An aspartate stands out on the surface of the target, a DUF2190 family protein from Devosia. It carries a negative charge in a loop made mostly of alanines and other uncharged residues, beside strands that present glutamates and an isoleucine. The binder is a nanobody of 115 residues. Every structure and outcome here comes from a model's prediction, and none from an experiment.

Target sequence: MKNFLSSGATITLTSAGAKASGTPYVAGDLVGIAGHSALTNEPVVLHLIGEFELPKKTAEAWAIGATLYWDPATSVCTTTAGELKKIGNASVAALAADTAGIVRLSN

Starting nanobody: QVQLVESGGGLVQAGGSLRLSCAASGFIYDIITMAWYRQAPGKEREWVAAINRFGDTAKYADSVKGRFTISRDNAKNTVYLQMNSLKPEDTAVYYCYVLNRGQYWGQGTQVTVSA

Predicted complex (target, then binder):
């Protein structure tokens, strides 16, 4: 294929602010995971594919396959959509008391 | 091949202390959450304490705050529950819980607190 450029597993953006490695980054309707830390105006590589351990909203249980949204205000994943961007799906069930869960990235 | 082995349960008088241990083995991936739950006769299993993957953030049910301390030793994949100032209400089977690529439970260890 002459129009193939990459797998699309990662993209590189200019970071709008300081960003810690392993944290979600919202870019329009994309939500990726920063592969390294970056300062404002530095390049940041975002992972768009894979499973990640991410913080879970307190007292919220996840069934396998539950749709998850990223809440940047509280820095947790939640099943409550509201105005939040989809980050993916739970690939493992999590109990209400679990502090984190496993998220398969999917937009 | 996954095993969770609890130990340290027993009979103790009110005001006494016990330390539970749970050794985890057979996990391929890092363990995300280690926790303790308990179930008294005729009651639903309830959460007691949880600790994150790094061992630096612990959370407790209100009924045990200030009395129980959870810790973990990642070199041994072992979680501990130090139970102080025990009350008869703490009588239950205590279960080790691990979140990994699934939810895993130990067989339970009995804790009995006599008045």
């Amino acid at each position: 294929m002459k129009n193939f450029l990459s797998s699309g597993a990662t993209i590189t953006l200019t970071s709008a602010g300081a960003k810690a490695s392993g944290t979600p980054y919202v870019a329009g309707d994309l939500v990726g995971i920063a592969g390294h830390s970056a300062l404002t105006n530095e390049p940041v590589v975002l992972h768009l594919i894979g499973e990640f351990e991410l913080p879970k909203k307190t007292a919220e249980a996840w069934a396998i396959g539950a749709t998850l949204y990223w809440d940047p205000a509280t820095s947790v994943c939640t099943t409550t959509a509201g105005e939040l961007k989809k980050i993916g799906n739970a690939s493992v069930a999590a109990l209400a008391a679990d502090t984190a869960g496993i998220v398969r990235l999917s937009n | 091949q996954v095993q969770l082995v609890e130990s340290g349960g027993g009979l103790v008088q009110a005001g006494g202390s016990l330390r539970l241990s749970c050794a985890a083995s057979g996990f391929i991936y890092d363990i995300i959450t280690m926790a303790w739950y308990r179930q008294a006769p005729g009651k639903e299993r309830e959460w007691v304490a949880a600790i994150n993957r790094f061992g630096d953030t612990a959370k407790y049910a209100d009924s045990v705050k200030g009395r129980f301390t959870i810790s973990r030793d990642n070199a041994k994949n072992t979680v501990y529950l130090q139970m102080n100032s025990l009350k008869p209400e703490d009588t239950a089977v205590y279960y080790c819980y691990v979140l990994n690529r699934g939810q895993y439970w130990g067989q339970g260890t009995q804790v009995t607190v006599s008045a």

Residues are numbered sequentially along each chain, without an antibody numbering scheme. In the starting model, the nanobody's Tyr97 hydrogen-bonds to that aspartate, the target's Asp98, and Leu99 rests against it. The binder's Tyr37, Tyr97, Gln103 and Trp105 gather around the target's Leu95, while Trp47 meets its Ala97. Along the strands, the binder's Ile32 lies against Glu53, Ala100 and Ile102, and its Arg53 and Arg101 form salt bridges with Glu53 and Glu51, respectively. Each mutant is made from the current lead and compared with it, beginning with this design.

T57I, in CDR2, leaves computed binding essentially unchanged. Neither threonine nor isoleucine keeps a lasting contact with the target, so the added hydrophobic surface seems to have nothing to bury itself against. The starting design remains the lead.

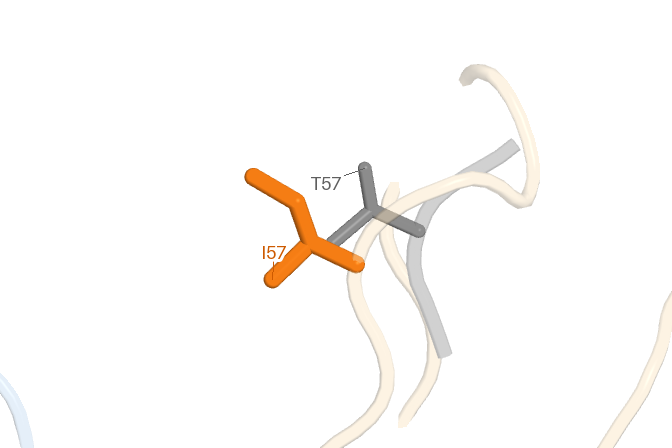
T57I, with no target residue near enough to draw; in the close-ups, the old side chain is gray, the new one orange and target residues blue. Only one of the repeated predictions is pictured each time, with dashes for its possible hydrogen bonds; only those that persist from model to model count as bonds in the text.

With Q103P, in CDR3, the modelled interface deteriorates sharply. The glutamine hydrogen-bonds to the backbone of the target's Ala93 and leans on Ala93 and Leu95, whereas the mutant cannot be placed reliably on the target. Proline has no hydrogen-bond donor and restricts the backbone, and either could be responsible.

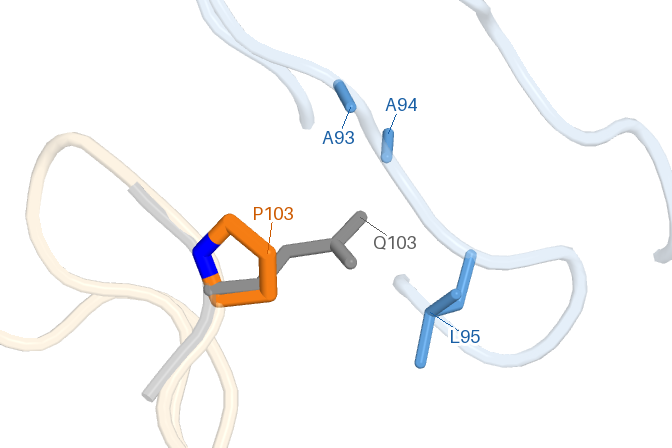
Q103P beside the target's Ala93, Ala94 and Leu95.

Q103N is computed to be unfavorable, and its binding position is also uncertain. Asparagine keeps the amide but is one carbon shorter, so it may be unable to reach the target's Ala93 backbone while covering Leu95. Gln103 stays.

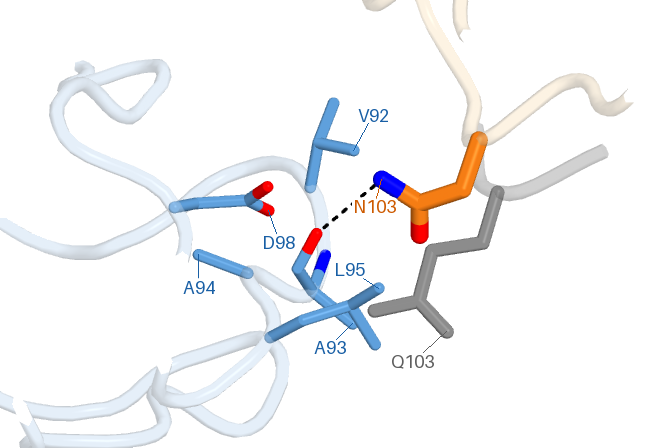
Q103N with the target's Val92 to Leu95 and Asp98.

Computed binding goes up with D30G, in CDR1. Neither residue holds a steady contact with the target, but other parts of the binder shift: Thr33 gains hydrogen bonds to the side chain and backbone of the target's Thr99, Asn52 settles against that same threonine, and Tyr37 leaves Leu95. Glycine may let CDR1 adopt a better shape, or removing a negative charge may help near an acidic site. This mutant becomes the current lead.

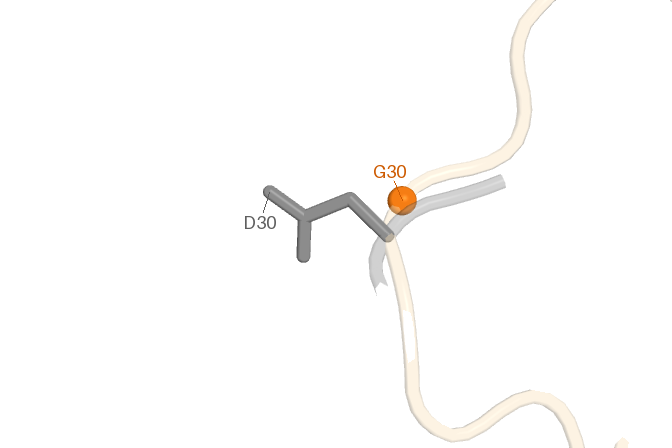
D30G, with no target residue within drawing range.

Together, R53Y in CDR2 and L99T in CDR3 send computed binding steeply down. Tyrosine cannot reproduce the arginine's salt bridge with the target's Glu53, and threonine offers less surface than leucine to lay against Asp98. The model finds no dependable arrangement for the complex, and the loss cannot be assigned to either mutation alone. Both are discarded.

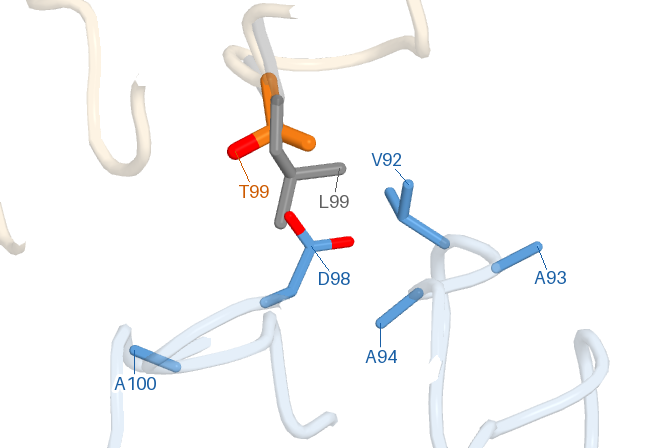
L99T, overlaid on the earlier design's pose, near the target's Val92, Ala94, Asp98 and Ala100.

A50H, in CDR2, is computed to be strongly unfavorable. The binder's alanine only grazes the target's Ala97, and with histidine there is no convincing docked structure. A faint contact need not mean spare room: the gap may fit a methyl group but not a polar ring.

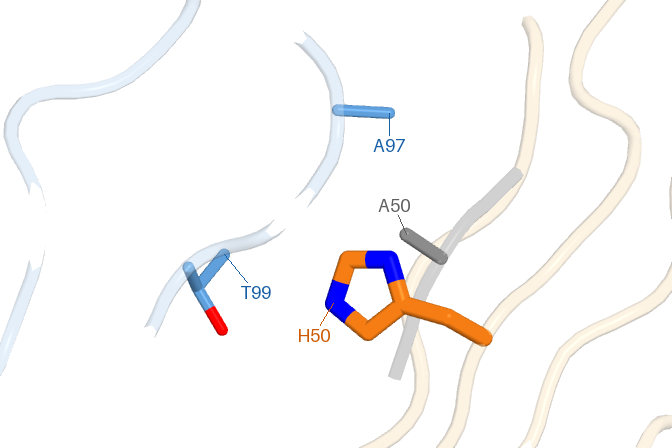
A50H next to the target's Ala97 and Thr99.

The modelled interface deteriorates with Y97K, in CDR3. Lysine forms a salt bridge with the target's Asp98, replacing the tyrosine's hydrogen bond and its packing on Leu95 and Asp98. Elsewhere, the binder's Thr33 trades its hydrogen bond with Asp98 for bonds to Glu53, Tyr37 returns to Leu95, and Ile32 loses Ala100 and Ile102. The charge pair apparently does not repay the lost packing, and the lead keeps its tyrosine.

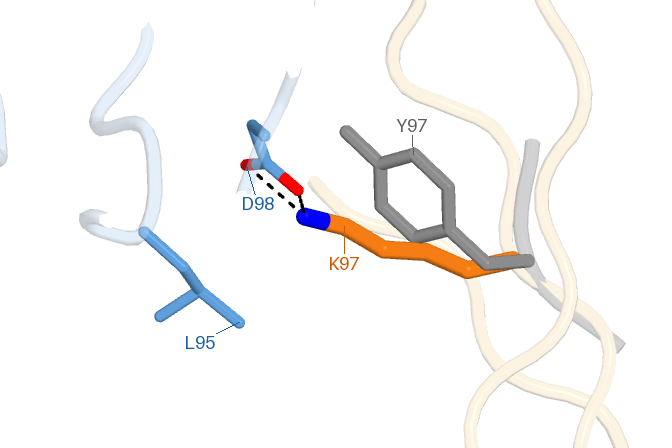
Y97K with the target's Leu95 and Asp98, the old binder superimposed on the new pose.

Y97F brings computed binding down a long way, leaving the complex poorly defined. Phenylalanine retains the ring that lies against the target's Leu95 and lacks only the hydroxyl. This points to the hydrogen bond with Asp98 as an anchor, and would explain why lysine, which can still engage the carboxylate, costs less.

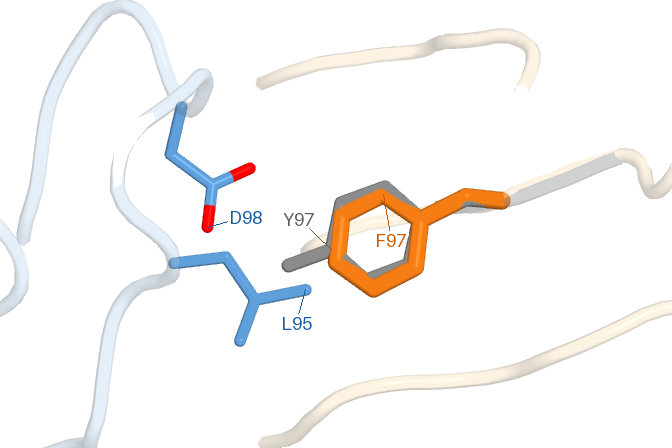
Y97F, placed on the earlier design's pose, with the target's Leu95 and Asp98.

For T33F, in CDR1, the modelled interface deteriorates badly. In the current lead, the threonine touches the target's Asp98 and hydrogen-bonds to both Asp98 and Thr99, including the latter's backbone. Phenylalanine can make none of these bonds and probably crowds the loop. No trustworthy pose emerges.

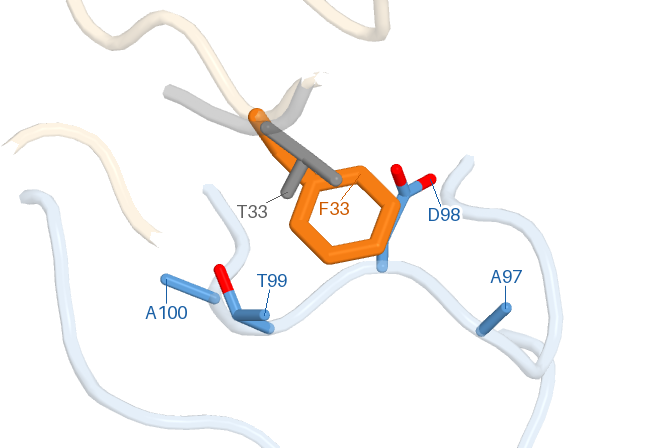
T33F, overlaid on the earlier design's pose, beside the target's Ala97 to Ala100.

Y97T is computed to be highly unfavorable, with no settled position on the target. Threonine has a hydroxyl, but holds it close to the backbone, probably too far from the target's Asp98, and has no ring to cover Leu95. A donor seems useful here only if it can reach.

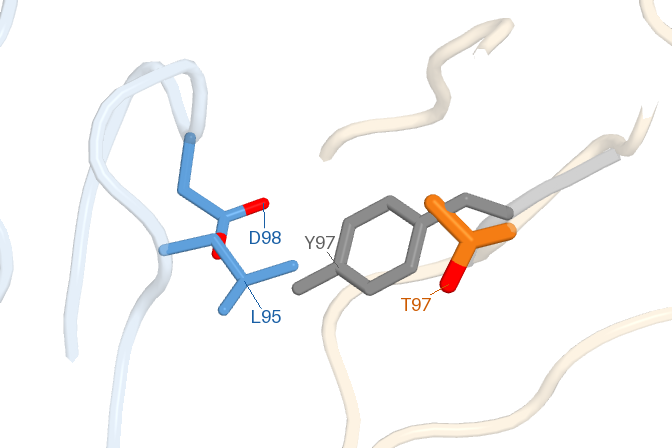
Y97T, superimposed on the earlier design's pose, with the target's Leu95 and Asp98.

A50W makes computed binding fall heavily. The slight touch of alanine on the target's Ala97 gives way to a complex that the model cannot resolve with confidence. Since histidine and tryptophan differ in polarity yet share this outcome, bulk is the likelier problem. Ala50 is retained.

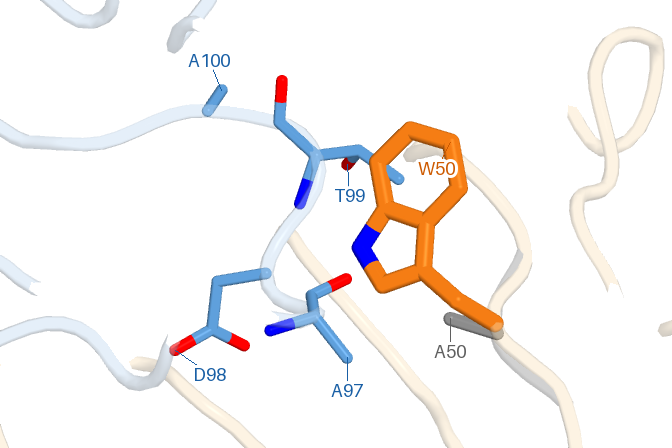
A50W, set on the earlier design's pose, near the target's Ala97 to Ala100.

The modelled interface improves with L99F, in CDR3. Leucine lies only against the target's Asp98, while phenylalanine also spreads over Val92, Ala94 and Gly101. The broad ring appears to fill a shallow, largely nonpolar patch, enough to outweigh the loss of the hydrogen bond between the binder's Thr33 and Asp98. The current lead now carries D30G and L99F.

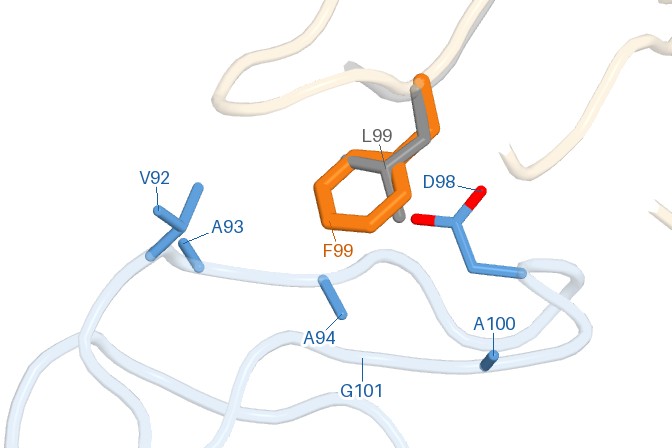
L99F among the target's Val92, Ala93, Ala94, Asp98, Ala100 and Gly101.

The combination of F54G in CDR2 and G102D in CDR3 is computed to be favorable. Position 54 has no stable target contact before or after, and position 102 gives up a marginal one with Val92. Elsewhere, the binder's Tyr37 and Ala50 close onto the target's Ala97, with Tyr37 hydrogen-bonding to its backbone, while Arg53 loses its packing on Glu53 but keeps the salt bridge. The effect looks indirect, and neither mutation can be credited separately. Both join the lead.

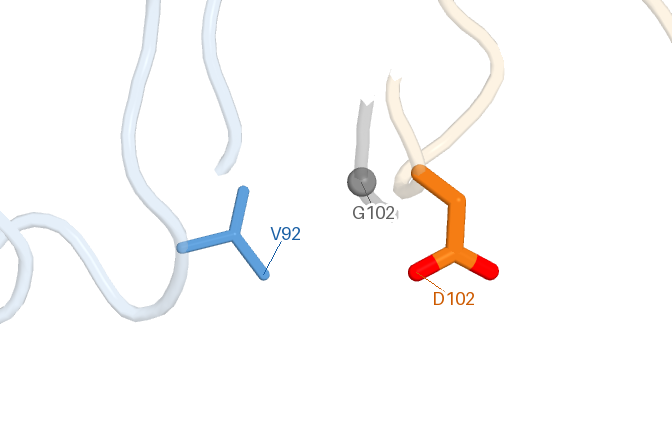
G102D near the target's Val92.

Computed binding goes down markedly with I32H, in CDR1. Isoleucine fits against the target's Glu53, Ala100 and Ile102, whereas the histidine mutant has no reliable placement. A flat, polar ring is probably a poor match for the aliphatic surface of these strands, despite the nearby glutamate.

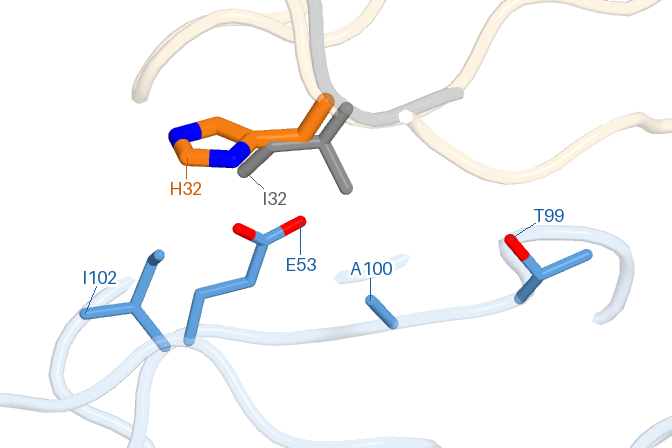
I32H facing the target's Glu53, Thr99, Ala100 and Ile102.

Y97I causes the modelled interface to deteriorate severely, and the docking becomes uncertain. Isoleucine could in principle pair with the target's Leu95, but it offers Asp98 no hydrogen bond. As with phenylalanine, hydrophobicity alone appears insufficient, and Tyr97 stays.

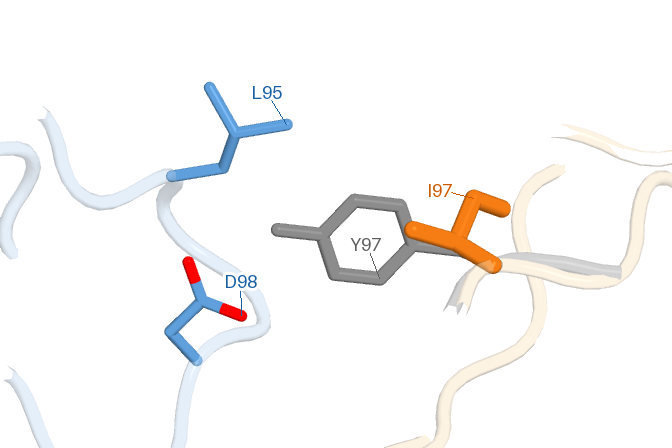
Y97I, overlaid on the earlier design's pose, with the target's Leu95 and Asp98.

Made together, I32L and F99R are computed to be very unfavorable. Leucine keeps the target's Glu53 and Ile102 but misses Ala100. Arginine gains a salt bridge with Asp98 and a hydrogen bond to the Ala93 backbone, at the expense of the ring's packing on Val92 and Asp98. The binder's Tyr37 and Ala50 also lose hold of Ala97. The new polar bonds seem not to make up for the looser fit, though each mutation's share is unknown. Neither is kept.

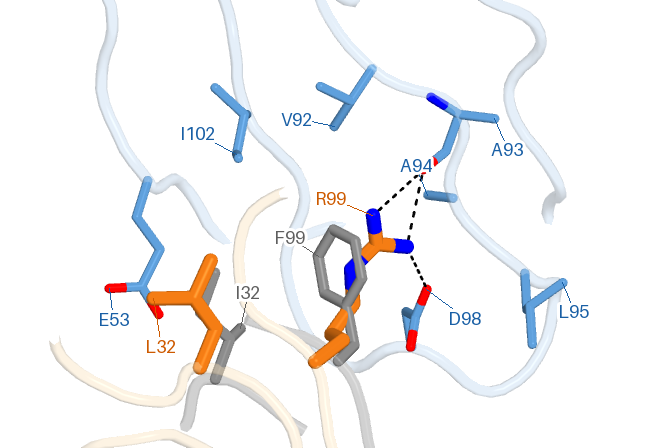
F99R and I32L with the target's Glu53, Val92 to Leu95, Asp98 and Ile102.

With Y97N and F99L combined, computed binding drops far below that of the current lead, and no clear pose remains. Asparagine is probably too short to span the target's Leu95 and Asp98 as tyrosine does, and leucine undoes the earlier change that brought position 99 onto Val92. Both could contribute, and the lead is unchanged.

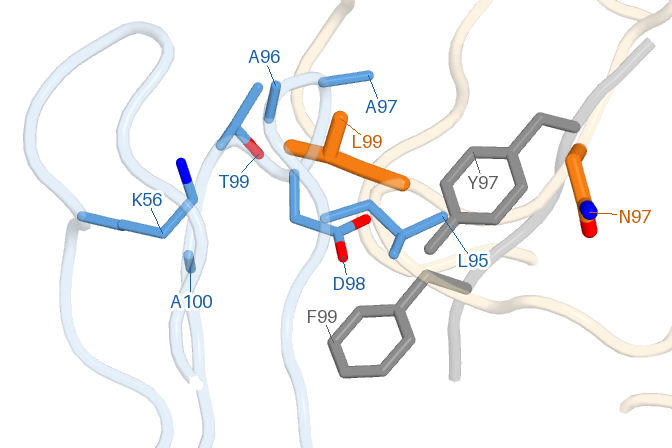
F99L and Y97N, placed on the earlier design's pose, with the target's Lys56 and Leu95 to Ala100.

I32V lowers computed binding. Valine still meets the target's Glu53 and Ala100 but no longer reaches Ile102, and the binder's Arg101 loses its contact with Ile102 as well. Isoleucine's extra carbon seems to complete this small hydrophobic cluster, so Ile32 stays.

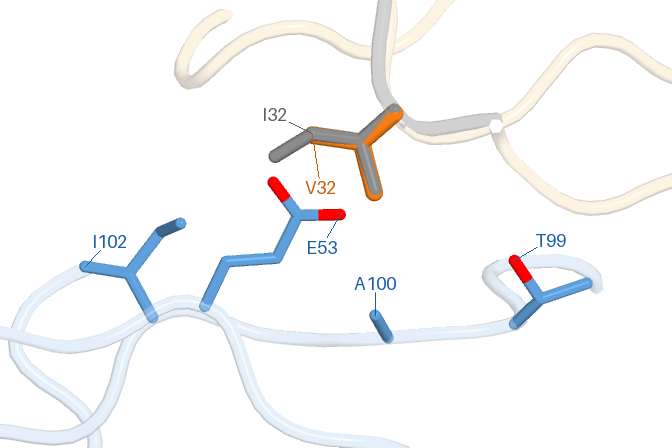
I32V beside the target's Glu53, Thr99, Ala100 and Ile102.

The best design overall carries D30G, F54G, L99F and G102D. Its computed binding is far above that of the starting nanobody, although the model is only moderately confident of the interface. Among the mutated positions, only Phe99 makes steady contact with the target.

Final nanobody: QVQLVESGGGLVQAGGSLRLSCAASGFIYGIITMAWYRQAPGKEREWVAAINRGGDTAKYADSVKGRFTISRDNAKNTVYLQMNSLKPEDTAVYYCYVFNRDQYWGQGTQVTVSA

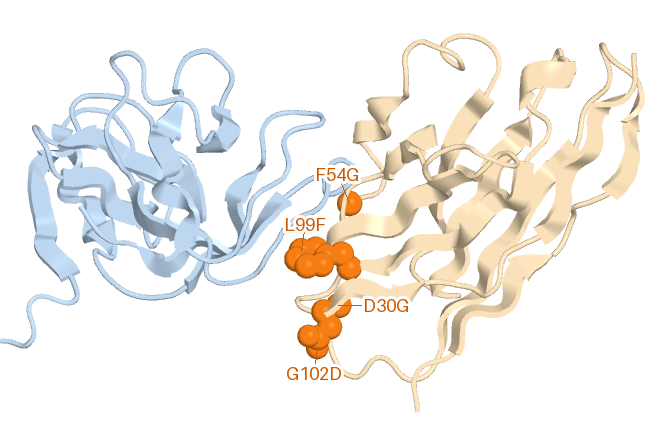
The final complex, with the target in pale blue, the binder in pale orange and the side chains that differ from the start as orange spheres.

The predictions favor a binder that surrounds the target's loop from Val92 to Thr99, centered on Asp98. Binder position 97 is best served by tyrosine, whose ring covers Leu95 while its hydroxyl bonds to Asp98. Position 99 favors phenylalanine, lying across Val92 and Asp98. Gln103 and Trp105 complete the cover on Leu95, with glutamine preferred to asparagine or proline. Position 33 suits a small hydrogen-bonding residue such as threonine, facing Thr99, and position 50 suits alanine, alongside Tyr37 and Trp47 at the target's Ala97.

On the strands, the predictions favor isoleucine at binder position 32, where it reaches both Ala100 and Ile102. Arg53 and Arg101 pair with the target's Glu53 and Glu51, although neither arginine is tested alone. Positions outside the contact surface also deserve attention, as glycine at 30 shows.

The changes to avoid, by these computations, are bulky rings at 33 or 50, a shorter or polar residue at 32, loss of either the ring or the hydroxyl at 97, and trading aromatic packing for a salt bridge with Asp98.